A glutamate on a helix, ringed by a nanobody's CDR2 loop, marked this site on a bacterial MEKHLA domain-containing protein. Nearby loops offered a proline, a phenylalanine and a tryptophan to pack against.

Target sequence: MPVWCLTMTADPAITDPVWARTPHVRWAQRLLDSFHRWTGRQLIDRGGPAAEQARRLFTAPFVVVSHGMEEDPLLNYGNQAALELWEMTWDELVGTPSRRTAEPVNQEERARLLQLVTEHGSIDRYRGVRISATGKRFLVEAATVWNVADEQGRRVGQAATFAQWTRLA

Starting nanobody: QVQLQESGGGLVQPGGSLRLSCAASGFTFSEYAMYWVRQAPEKGLEWVSTIFMSGKYTYYKDSVKGRFTVSRDNAKNTLYLQMNSLKPEDAAQYYCARDGTFPGEIGYRGQGTQVTVSS

Backbone model:
């Protein structure tokens, strides 16, 4: 069998980038739509089809990460910048409890953050320390956190984005 | 503080090659994704390529895939763009760049290096 036949029979879903798969393209649309809804801003150019927008979001040089609505929330998306910062593959990141990637905040600060995000849908200038899979610590001083809604407006997760961080010792 | 300095531009014939370099200082280079953008006269900035912190993941504008290769040397704080099979439409001022405080903004770029493609 010629080599080109083996290449032509490859399952596109197996060889496609993770961000191009239909569930992740739909999730990227929710991330982007919700971000605009709550902040009035756009993270990326919204021109073109949803799959191209998913590519732009995934390949953006800033971090985007999200989790679902589980009682102990599990990460369900990280773009390439997030995967590099956390030192995780996609398969390692998705399903990781969000609490493992950040230093805890005190209960009063956490409650205040939750109240603000609930009331306004987003908060800017969130400050926190993120922890990579190898234990590297990064201070993030200007993250935006927003509630993620599905196409019916129901809350289905929470996301964060930031472009700068400082390595801590 | 953050300083980026591009070099390696010049005049080449169609089909020729150039290698651009970008020297970085004033930040921990290995902890940031870096990208190349270009600007032709009277046009806006156009994204060309992105390389992530480890250098393992790279992405390209469709029109340069297979012709351009982005790379980085984190020990030397240097970003590279190897440009092969150059076409007249690639002629532009090329900048290396890093995001600033907010997502989606070009926060820092150098002065650029000119690439000219003519017979």
């Amino acid at each position: 069998m010629p080599v080109w036949c083996l290449t032509m029979t490859a399952d596109p879903a197996i060889t496609d980038p993770v961000w191009a798969r239909t569930p992740h393209v739909r999730w990227a649309q929710r991330l982007l739509d919700s971000f605009h809804r709550w902040t009035g801003r756009q993270l990326i150019d919204r021109g073109g089809p949803a799959a191209e927008q998913a590519r732009r979001l995934f390949t953006a040089p800033f971090v985007v990460v999200s989790h679902g609505m589980e009682e102990d929330p599990l990460l369900n998306y990280g773009n390439q910048a997030a995967l590099e910062l956390w030192e995780m593959t996609w398969d390692e990141l998705v399903g990781t409890p969000s609490r493992r990637t950040a230093e805890p905040v005190n209960q009063e600060e956490r409650a205040r953050l939750l109240q603000l995000v609930t009331e306004h849908g987003s908060i800017d200038r969130y400050r926190g320390v993120r922890i990579s899979a190898t234990g590297k610590r990064f201070l993030v001083e200007a993250a935006t956190v927003w509630n993620v809604a599905d196409e019916q407006g129901r809350r289905v997760g929470q996301a964060a984005t930031f472009a700068q961080w400082t390595r801590l010792a | 503080q953050v300083q980026l300095q591009e070099s390696g531009g010049g005049l080449v014939q169609p089909g020729g090659s150039l290698r651009l370099s970008c020297a970085a200082s004033g930040f921990t280079f290995s902890e940031y994704a870096m990208y190349w953008v270009r600007q032709a006269p009277e046009k806006g900035l156009e994204w060309v390529s992105t390389i992530f912190m480890s250098g393992k993941y790279t992405y390209y504008k469709d029109s340069v895939k297979g012709r351009f290769t982005v790379s980085r040397d984190n020990a030397k704080n240097t970003l590279y763009l190897q440009m092969n099979s150059l076409k007249p439409e690639d002629a532009a001022q090329y900048y290396c760049a890093r995001d600033g405080t907010f997502p989606g903004e070009i926060g820092y770029r150098g002065q650029g290096t000119q690439v000219t493609v003519s017979s």

Every structure and outcome here was a computed prediction, not a laboratory measurement. Numbering runs sequentially along each chain, without an antibody scheme, and residues belong to the binder unless assigned to the target. Each design was built on and compared with the parent, the best design so far.

## Design 1: Met53→Thr and Tyr59→Ile

In CDR2, Met53 lay against target Ala81, Glu84 and Trp165, while Tyr59 touched target Thr59 and hydrogen-bonded to target Gln80. Once both mutations were made, the predicted interaction was severely undermined. No reliable binding geometry emerged, and this pair alone could not show which mutation was responsible.

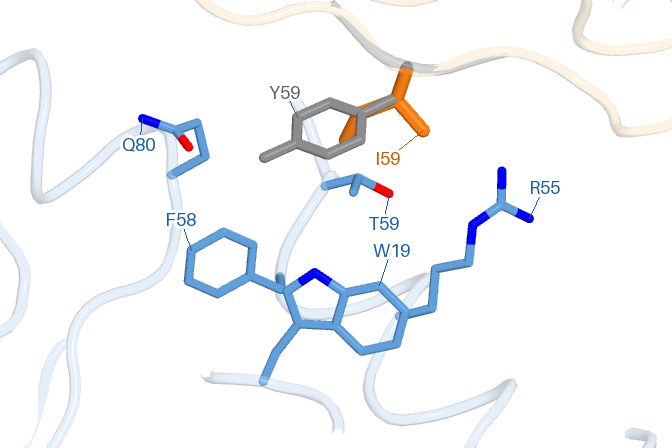
Tyr59→Ile overlaid on the parent's pose near target Thr59 and Gln80, with the old side chain gray, the new one orange and target residues blue. Throughout, dashed lines are the polar contacts of just the one model drawn; a bond that most other predictions lack is treated as absent in the text.

## Design 2: Gly104→Tyr

Gly104, in CDR3, only grazed target Leu43 and Phe62. The tyrosine variant was predicted to show much weaker binding than the parent. It could not be placed with confidence, perhaps because there was no room for a ring.

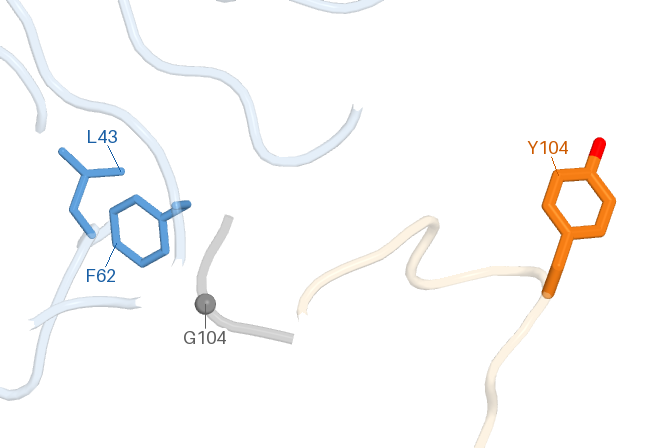
Gly104→Tyr overlaid on the parent's pose beside target Leu43 and Phe62.

## Design 3: Tyr59→Ile

This mutation alone removed the ring resting on target Thr59 and the hydrogen bond to target Gln80. Versus the parent, the variant was modelled as by far the weaker binder. Its pose was uncertain, suggesting that a branched hydrocarbon could not replace tyrosine's flat face and hydroxyl. This loss could by itself account for Design 1.

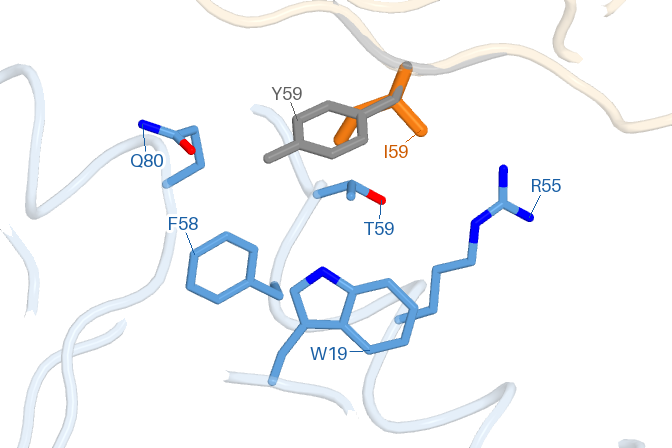
Tyr59→Ile on the parent's pose, with target Arg55, Thr59 and Gln80.

## Design 4: Glu31→Val and Phe52→Asn

Glu31, in CDR1, formed a salt bridge with target Arg167. Phe52, in CDR2, nestled among target Thr59, Ala60, Gln80, Ala81 and Glu84. Together, the mutations pushed predicted binding sharply downward. No dependable pose remained, and losing the charge, the aromatic packing or both could have been the cause.

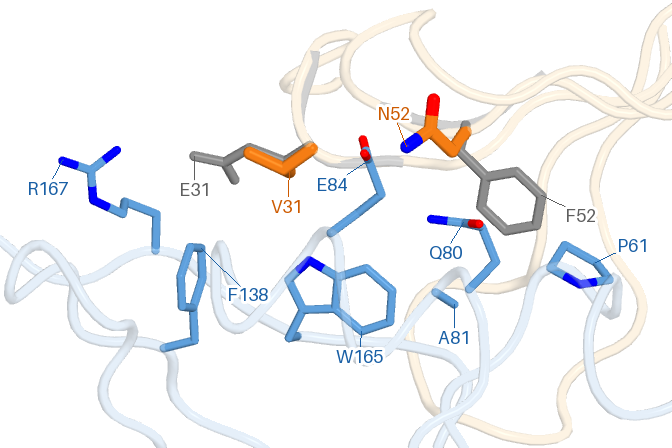
Phe52→Asn and Glu31→Val on the parent's pose, with target Gln80, Glu84, Trp165 and Arg167.

## Design 5: Tyr35→Asp and Tyr59→Gln

Tyr35, in CDR1, leaned on target Pro61, and Tyr59 met target Thr59 and Gln80. The computed verdict on this pair was strongly detrimental. The interface went unresolved. Aromatic rings pack well against proline, so aspartate plausibly suited that spot poorly, but its effect could not be separated from the glutamine's.

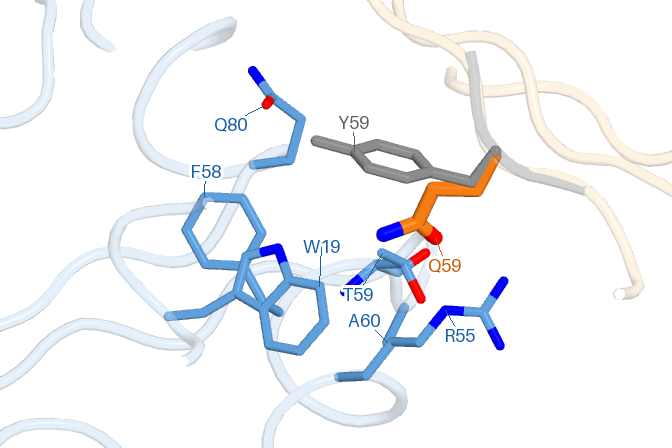
Tyr59→Gln on the parent's pose near target Thr59 and Gln80.

## Design 6: Thr101→Met and Pro103→Met

In CDR3, Thr101 brushed target Ala142, Ala163 and Gln164, whereas Pro103 sat against target Phe62, Thr161, Phe162 and Ala163. The double variant was expected to bind far more weakly than the parent. It found no convincing pose, possibly because long, flexible side chains disturbed a compactly packed loop.

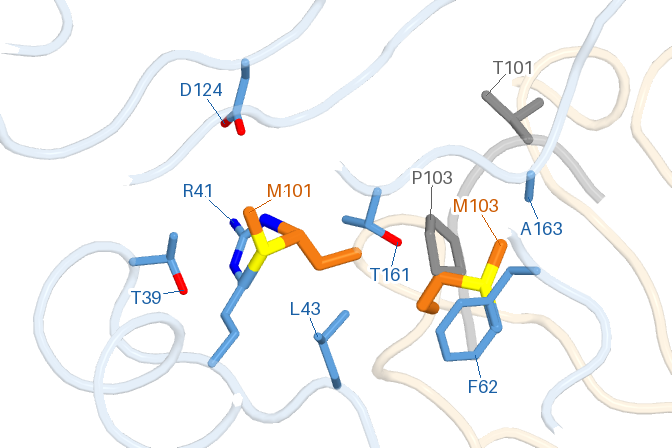
Pro103→Met and Thr101→Met with target Phe62, Thr161 and Ala163.

## Design 7: Phe52→Leu and Gly104→Trp

Phe52 bridged target Thr59 and the helix carrying target Glu84, while Gly104 skimmed target Leu43 and Phe62. With both mutations in place, the modelled interaction was greatly weakened. No trustworthy contacts could be read. Tryptophan may have crowded the interface, as suspected for tyrosine in Design 2, leaving leucine's own effect unknown.

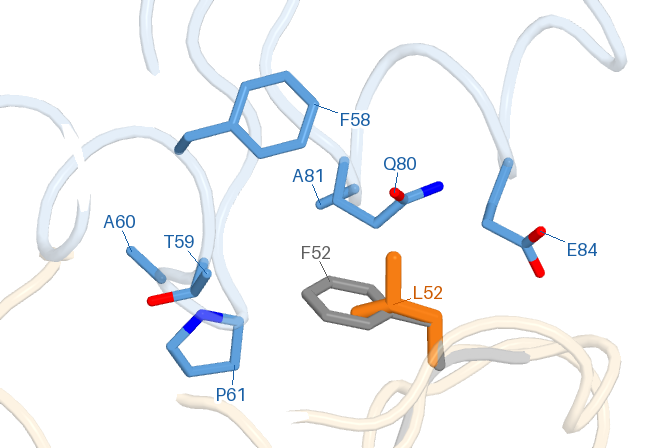
Phe52→Leu on the parent's pose among target Thr59, Pro61, Ala81 and Glu84.

## Design 8: Tyr59→His

Histidine replaced the tyrosine that met target Thr59 and Gln80. Much weaker binding than the parent's was predicted. The pose was again unreliable. Although aromatic and able to form hydrogen bonds, histidine is shorter, so like isoleucine and glutamine it probably lacked tyrosine's combination of ring and reach.

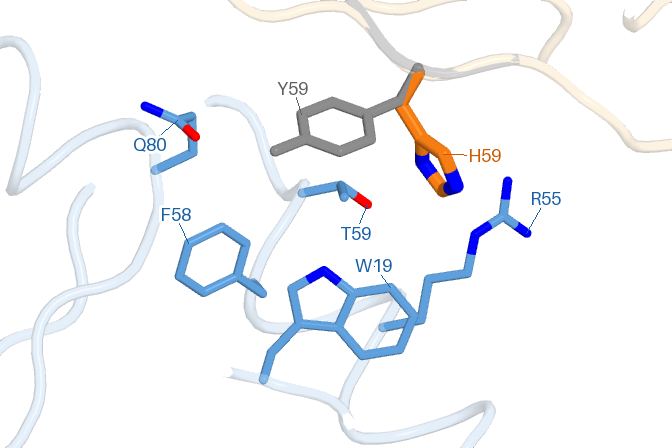
Tyr59→His on the parent's pose near target Phe58, Thr59 and Gln80.

## Design 9: Glu31→Asp and Tyr32→Gly

Glu31 paired with target Arg167 and made a backbone hydrogen bond to target Trp165. Its CDR1 neighbor Tyr32 lay against that tryptophan and hydrogen-bonded to its backbone. Versus the parent, this variant was predicted to be the stronger binder, and both mutations were carried forward.

Asp31 kept the backbone bond but lost the salt bridge, and Gly32 hardly reached the tryptophan. The nanobody shifted, bringing Phe52 against target Pro61. A trimmer CDR1 may have let the rest of the binder settle better, though neither mutation could be credited alone.

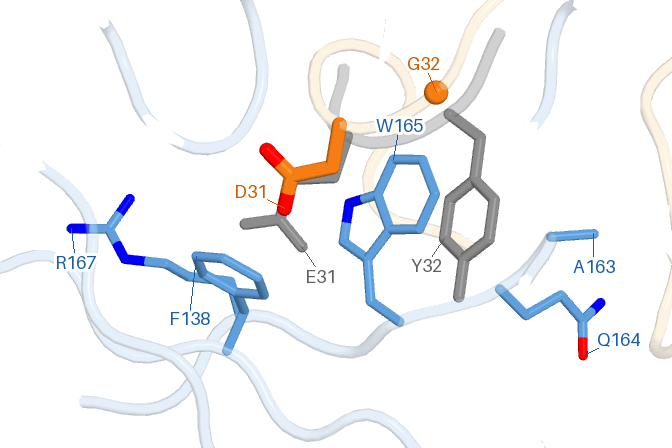
Glu31→Asp and Tyr32→Gly beside target Trp165 and Arg167.

## Design 10: Pro103→Ala

In the new parent, Pro103 still rested on target Phe62 and the target stretch from Thr161 to Ala163. Alanine drove predicted binding steeply downward. No clear pose survived, probably because alanine supplies neither proline's packing surface nor its restraint on the backbone.

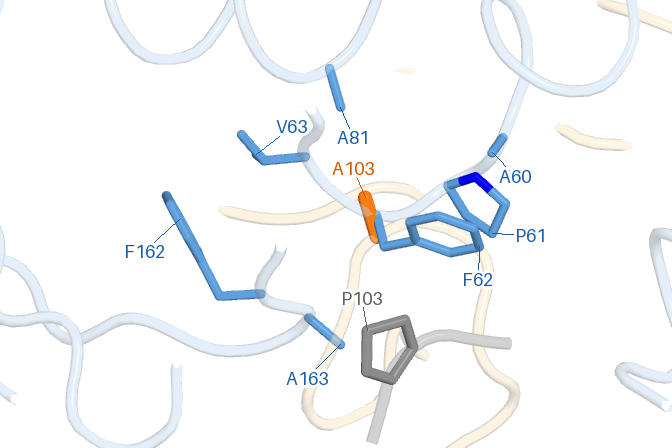
Pro103→Ala on the parent's pose with target Phe62, Phe162 and Ala163.

## Design 11: Gly104→Ala

Gly104 now made only glancing contact with target Phe62. Adding a methyl group was computed to be highly detrimental. The binder's placement became uncertain, as it had in the tyrosine and tryptophan variants. The loop may have needed a backbone shape that favors glycine, or lacked room for any side chain.

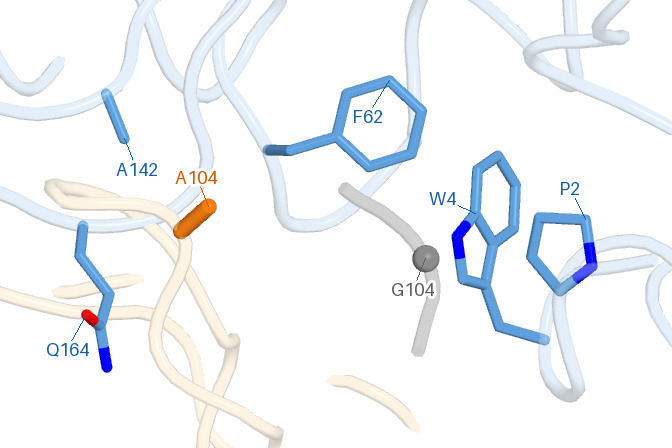
Gly104→Ala on the parent's pose with target Phe62, Ala142 and Gln164.

## Design 12: Ser54→Arg

Ser54, in CDR2, hydrogen-bonded to target Glu84 through both backbone and side chain. The arginine variant was expected to bind far more tightly, and it became the parent.

Arg54 formed a salt bridge with target Glu84 and a hydrogen bond to its backbone. Met53 gave up its backbone bond to that glutamate and its packing against target Ala81 and Leu85. In the framework, Asp62 gained a salt bridge with target Arg55, while nearing the like charge of target Glu52. Arginine's long, positive side chain likely suited the glutamate well enough to outweigh these costs.

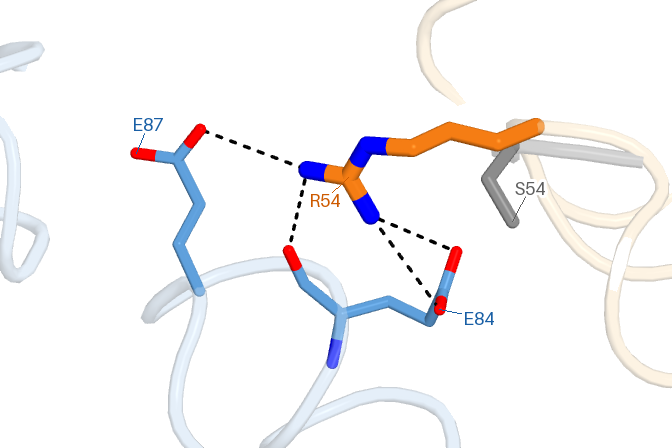
Ser54→Arg beside target Glu84 and Glu87.

## Design 13: Gly32→Asn

Gly32 lay at the fringe of target Trp165. Once asparagine was introduced, the predicted interaction was about the same as in the parent, which was retained. Asn32 made no persistent target contact, although Asp99 picked up packing against target Pro61. A side chain that engaged nothing presumably had little to add.

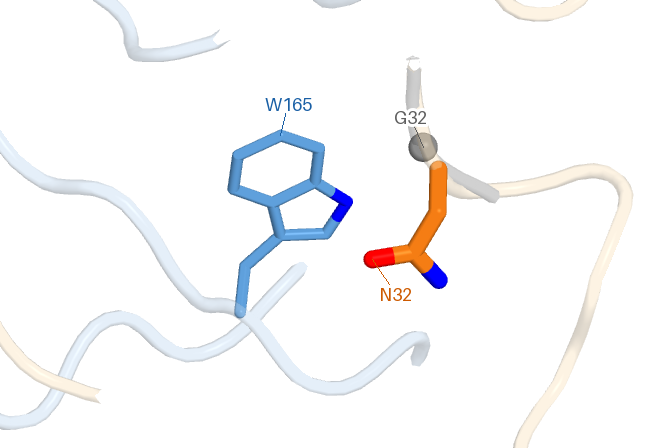
Gly32→Asn near target Trp165.

## Design 14: Arg54→Lys and Pro103→Val

Arg54 held target Glu84, and Pro103 fitted against the patch around target Phe62. The variant was predicted to show far weaker binding than the parent. It yielded no credible pose. Lysine preserved the charge while valine removed the ring, but the pair did not reveal each mutation's share.

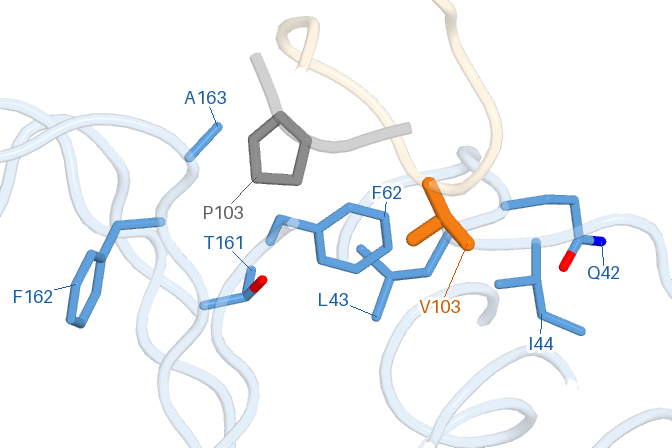
Pro103→Val on the parent's pose with target Phe62, Thr161, Phe162 and Ala163.

## Design 15: Asp99→Pro

Asp99, in CDR3, touched target Ala163. Versus the parent, the proline variant was modelled as the weaker binder. Pro99 contacted target Pro61 instead, and Asp62 no longer sat close to target Glu52. These contacts did not clearly explain the loss, though proline may have restricted the loop unfavorably.

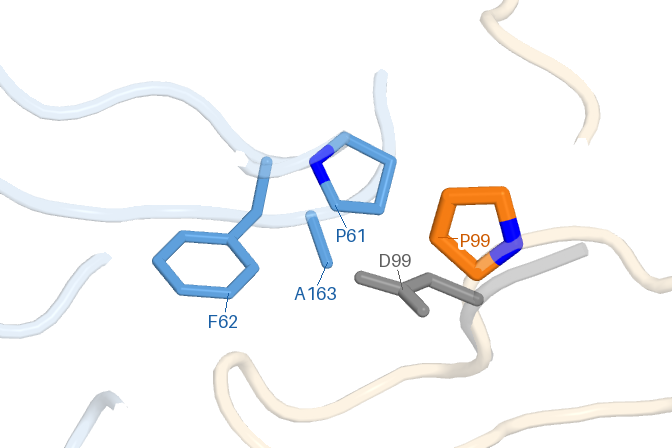
Asp99→Pro with target Pro61, Phe62 and Ala163.

## Design 16: Gly100→Ser

Gly100, also in CDR3, made a backbone hydrogen bond to target Gln164. Serine pushed computed binding far downward. The bond disappeared, leaving Ser100 in faint contact with target Ala163 and Gln164. The pose shifted, and Tyr57 lost its packing against target Glu84. Even a small side chain seemed to prevent the backbone's close approach.

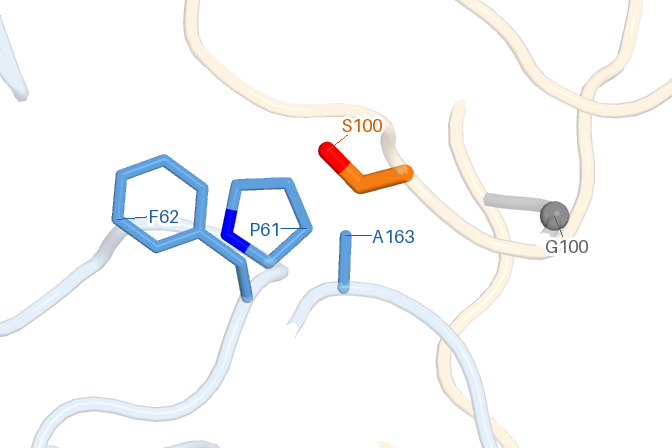
Gly100→Ser near target Pro61, Phe62 and Ala163, with the parent laid onto the new pose.

## Design 17: Pro103→Val

Valine replaced the proline lying against target Phe62 and target Thr161 to Ala163, this time with Arg54 intact. The predicted effect was severely detrimental. No reliable pose formed, so valine alone could account for Design 14. Together with the alanine and methionine variants, this suggested that proline's ring mattered more than hydrophobicity alone.

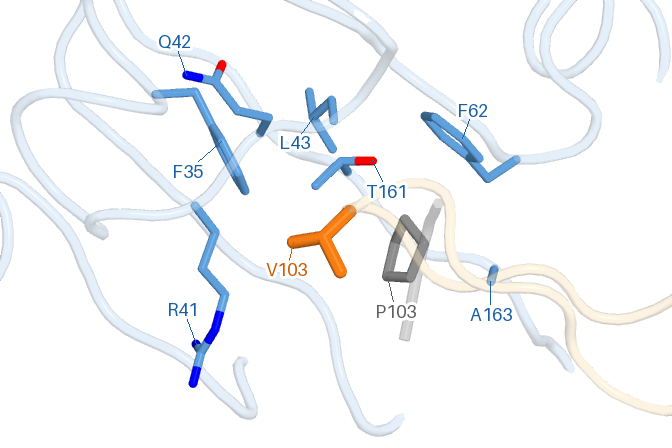
Pro103→Val on the parent's pose near target Leu43, Phe62, Thr161 and Ala163.

## What the predictions favored

Design 12 was the best overall, carrying Glu31→Asp, Tyr32→Gly and Ser54→Arg. Its predicted binding was far better than the starting nanobody's, although its interface was modelled with only moderate confidence.

Final sequence: QVQLQESGGGLVQPGGSLRLSCAASGFTFSDGAMYWVRQAPEKGLEWVSTIFMRGKYTYYKDSVKGRFTVSRDNAKNTLYLQMNSLKPEDAAQYYCARDGTFPGEIGYRGQGTQVTVSS

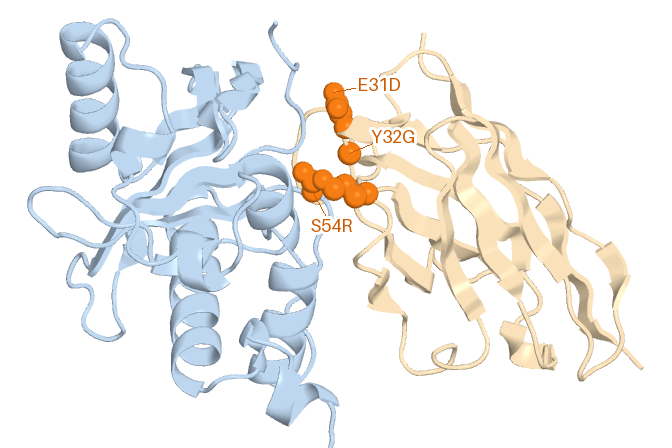
The whole final complex, with the target pale blue, the binder pale orange and side chains that differ from the start as orange spheres.

In CDR2, the predictions favored arginine at position 54 to pair with target Glu84, and tyrosine at 59 to reach target Thr59 and Gln80. Phe52, Met53 and Tyr57 packed around the glutamate, and Ala33 and Tyr35 covered target Pro61, though none of these was tested alone. In CDR1, aspartate at 31 and glycine at 32 were favored as a pair, with asparagine tolerated at 32.

In CDR3, the predictions favored a compact loop, with Gly100 bonding through its backbone to target Gln164, Pro103 resting against target Phe62, and glycine at 104. They argued against replacing Tyr59 or Pro103, putting proline at 99, or adding even a small side chain at 100 or 104.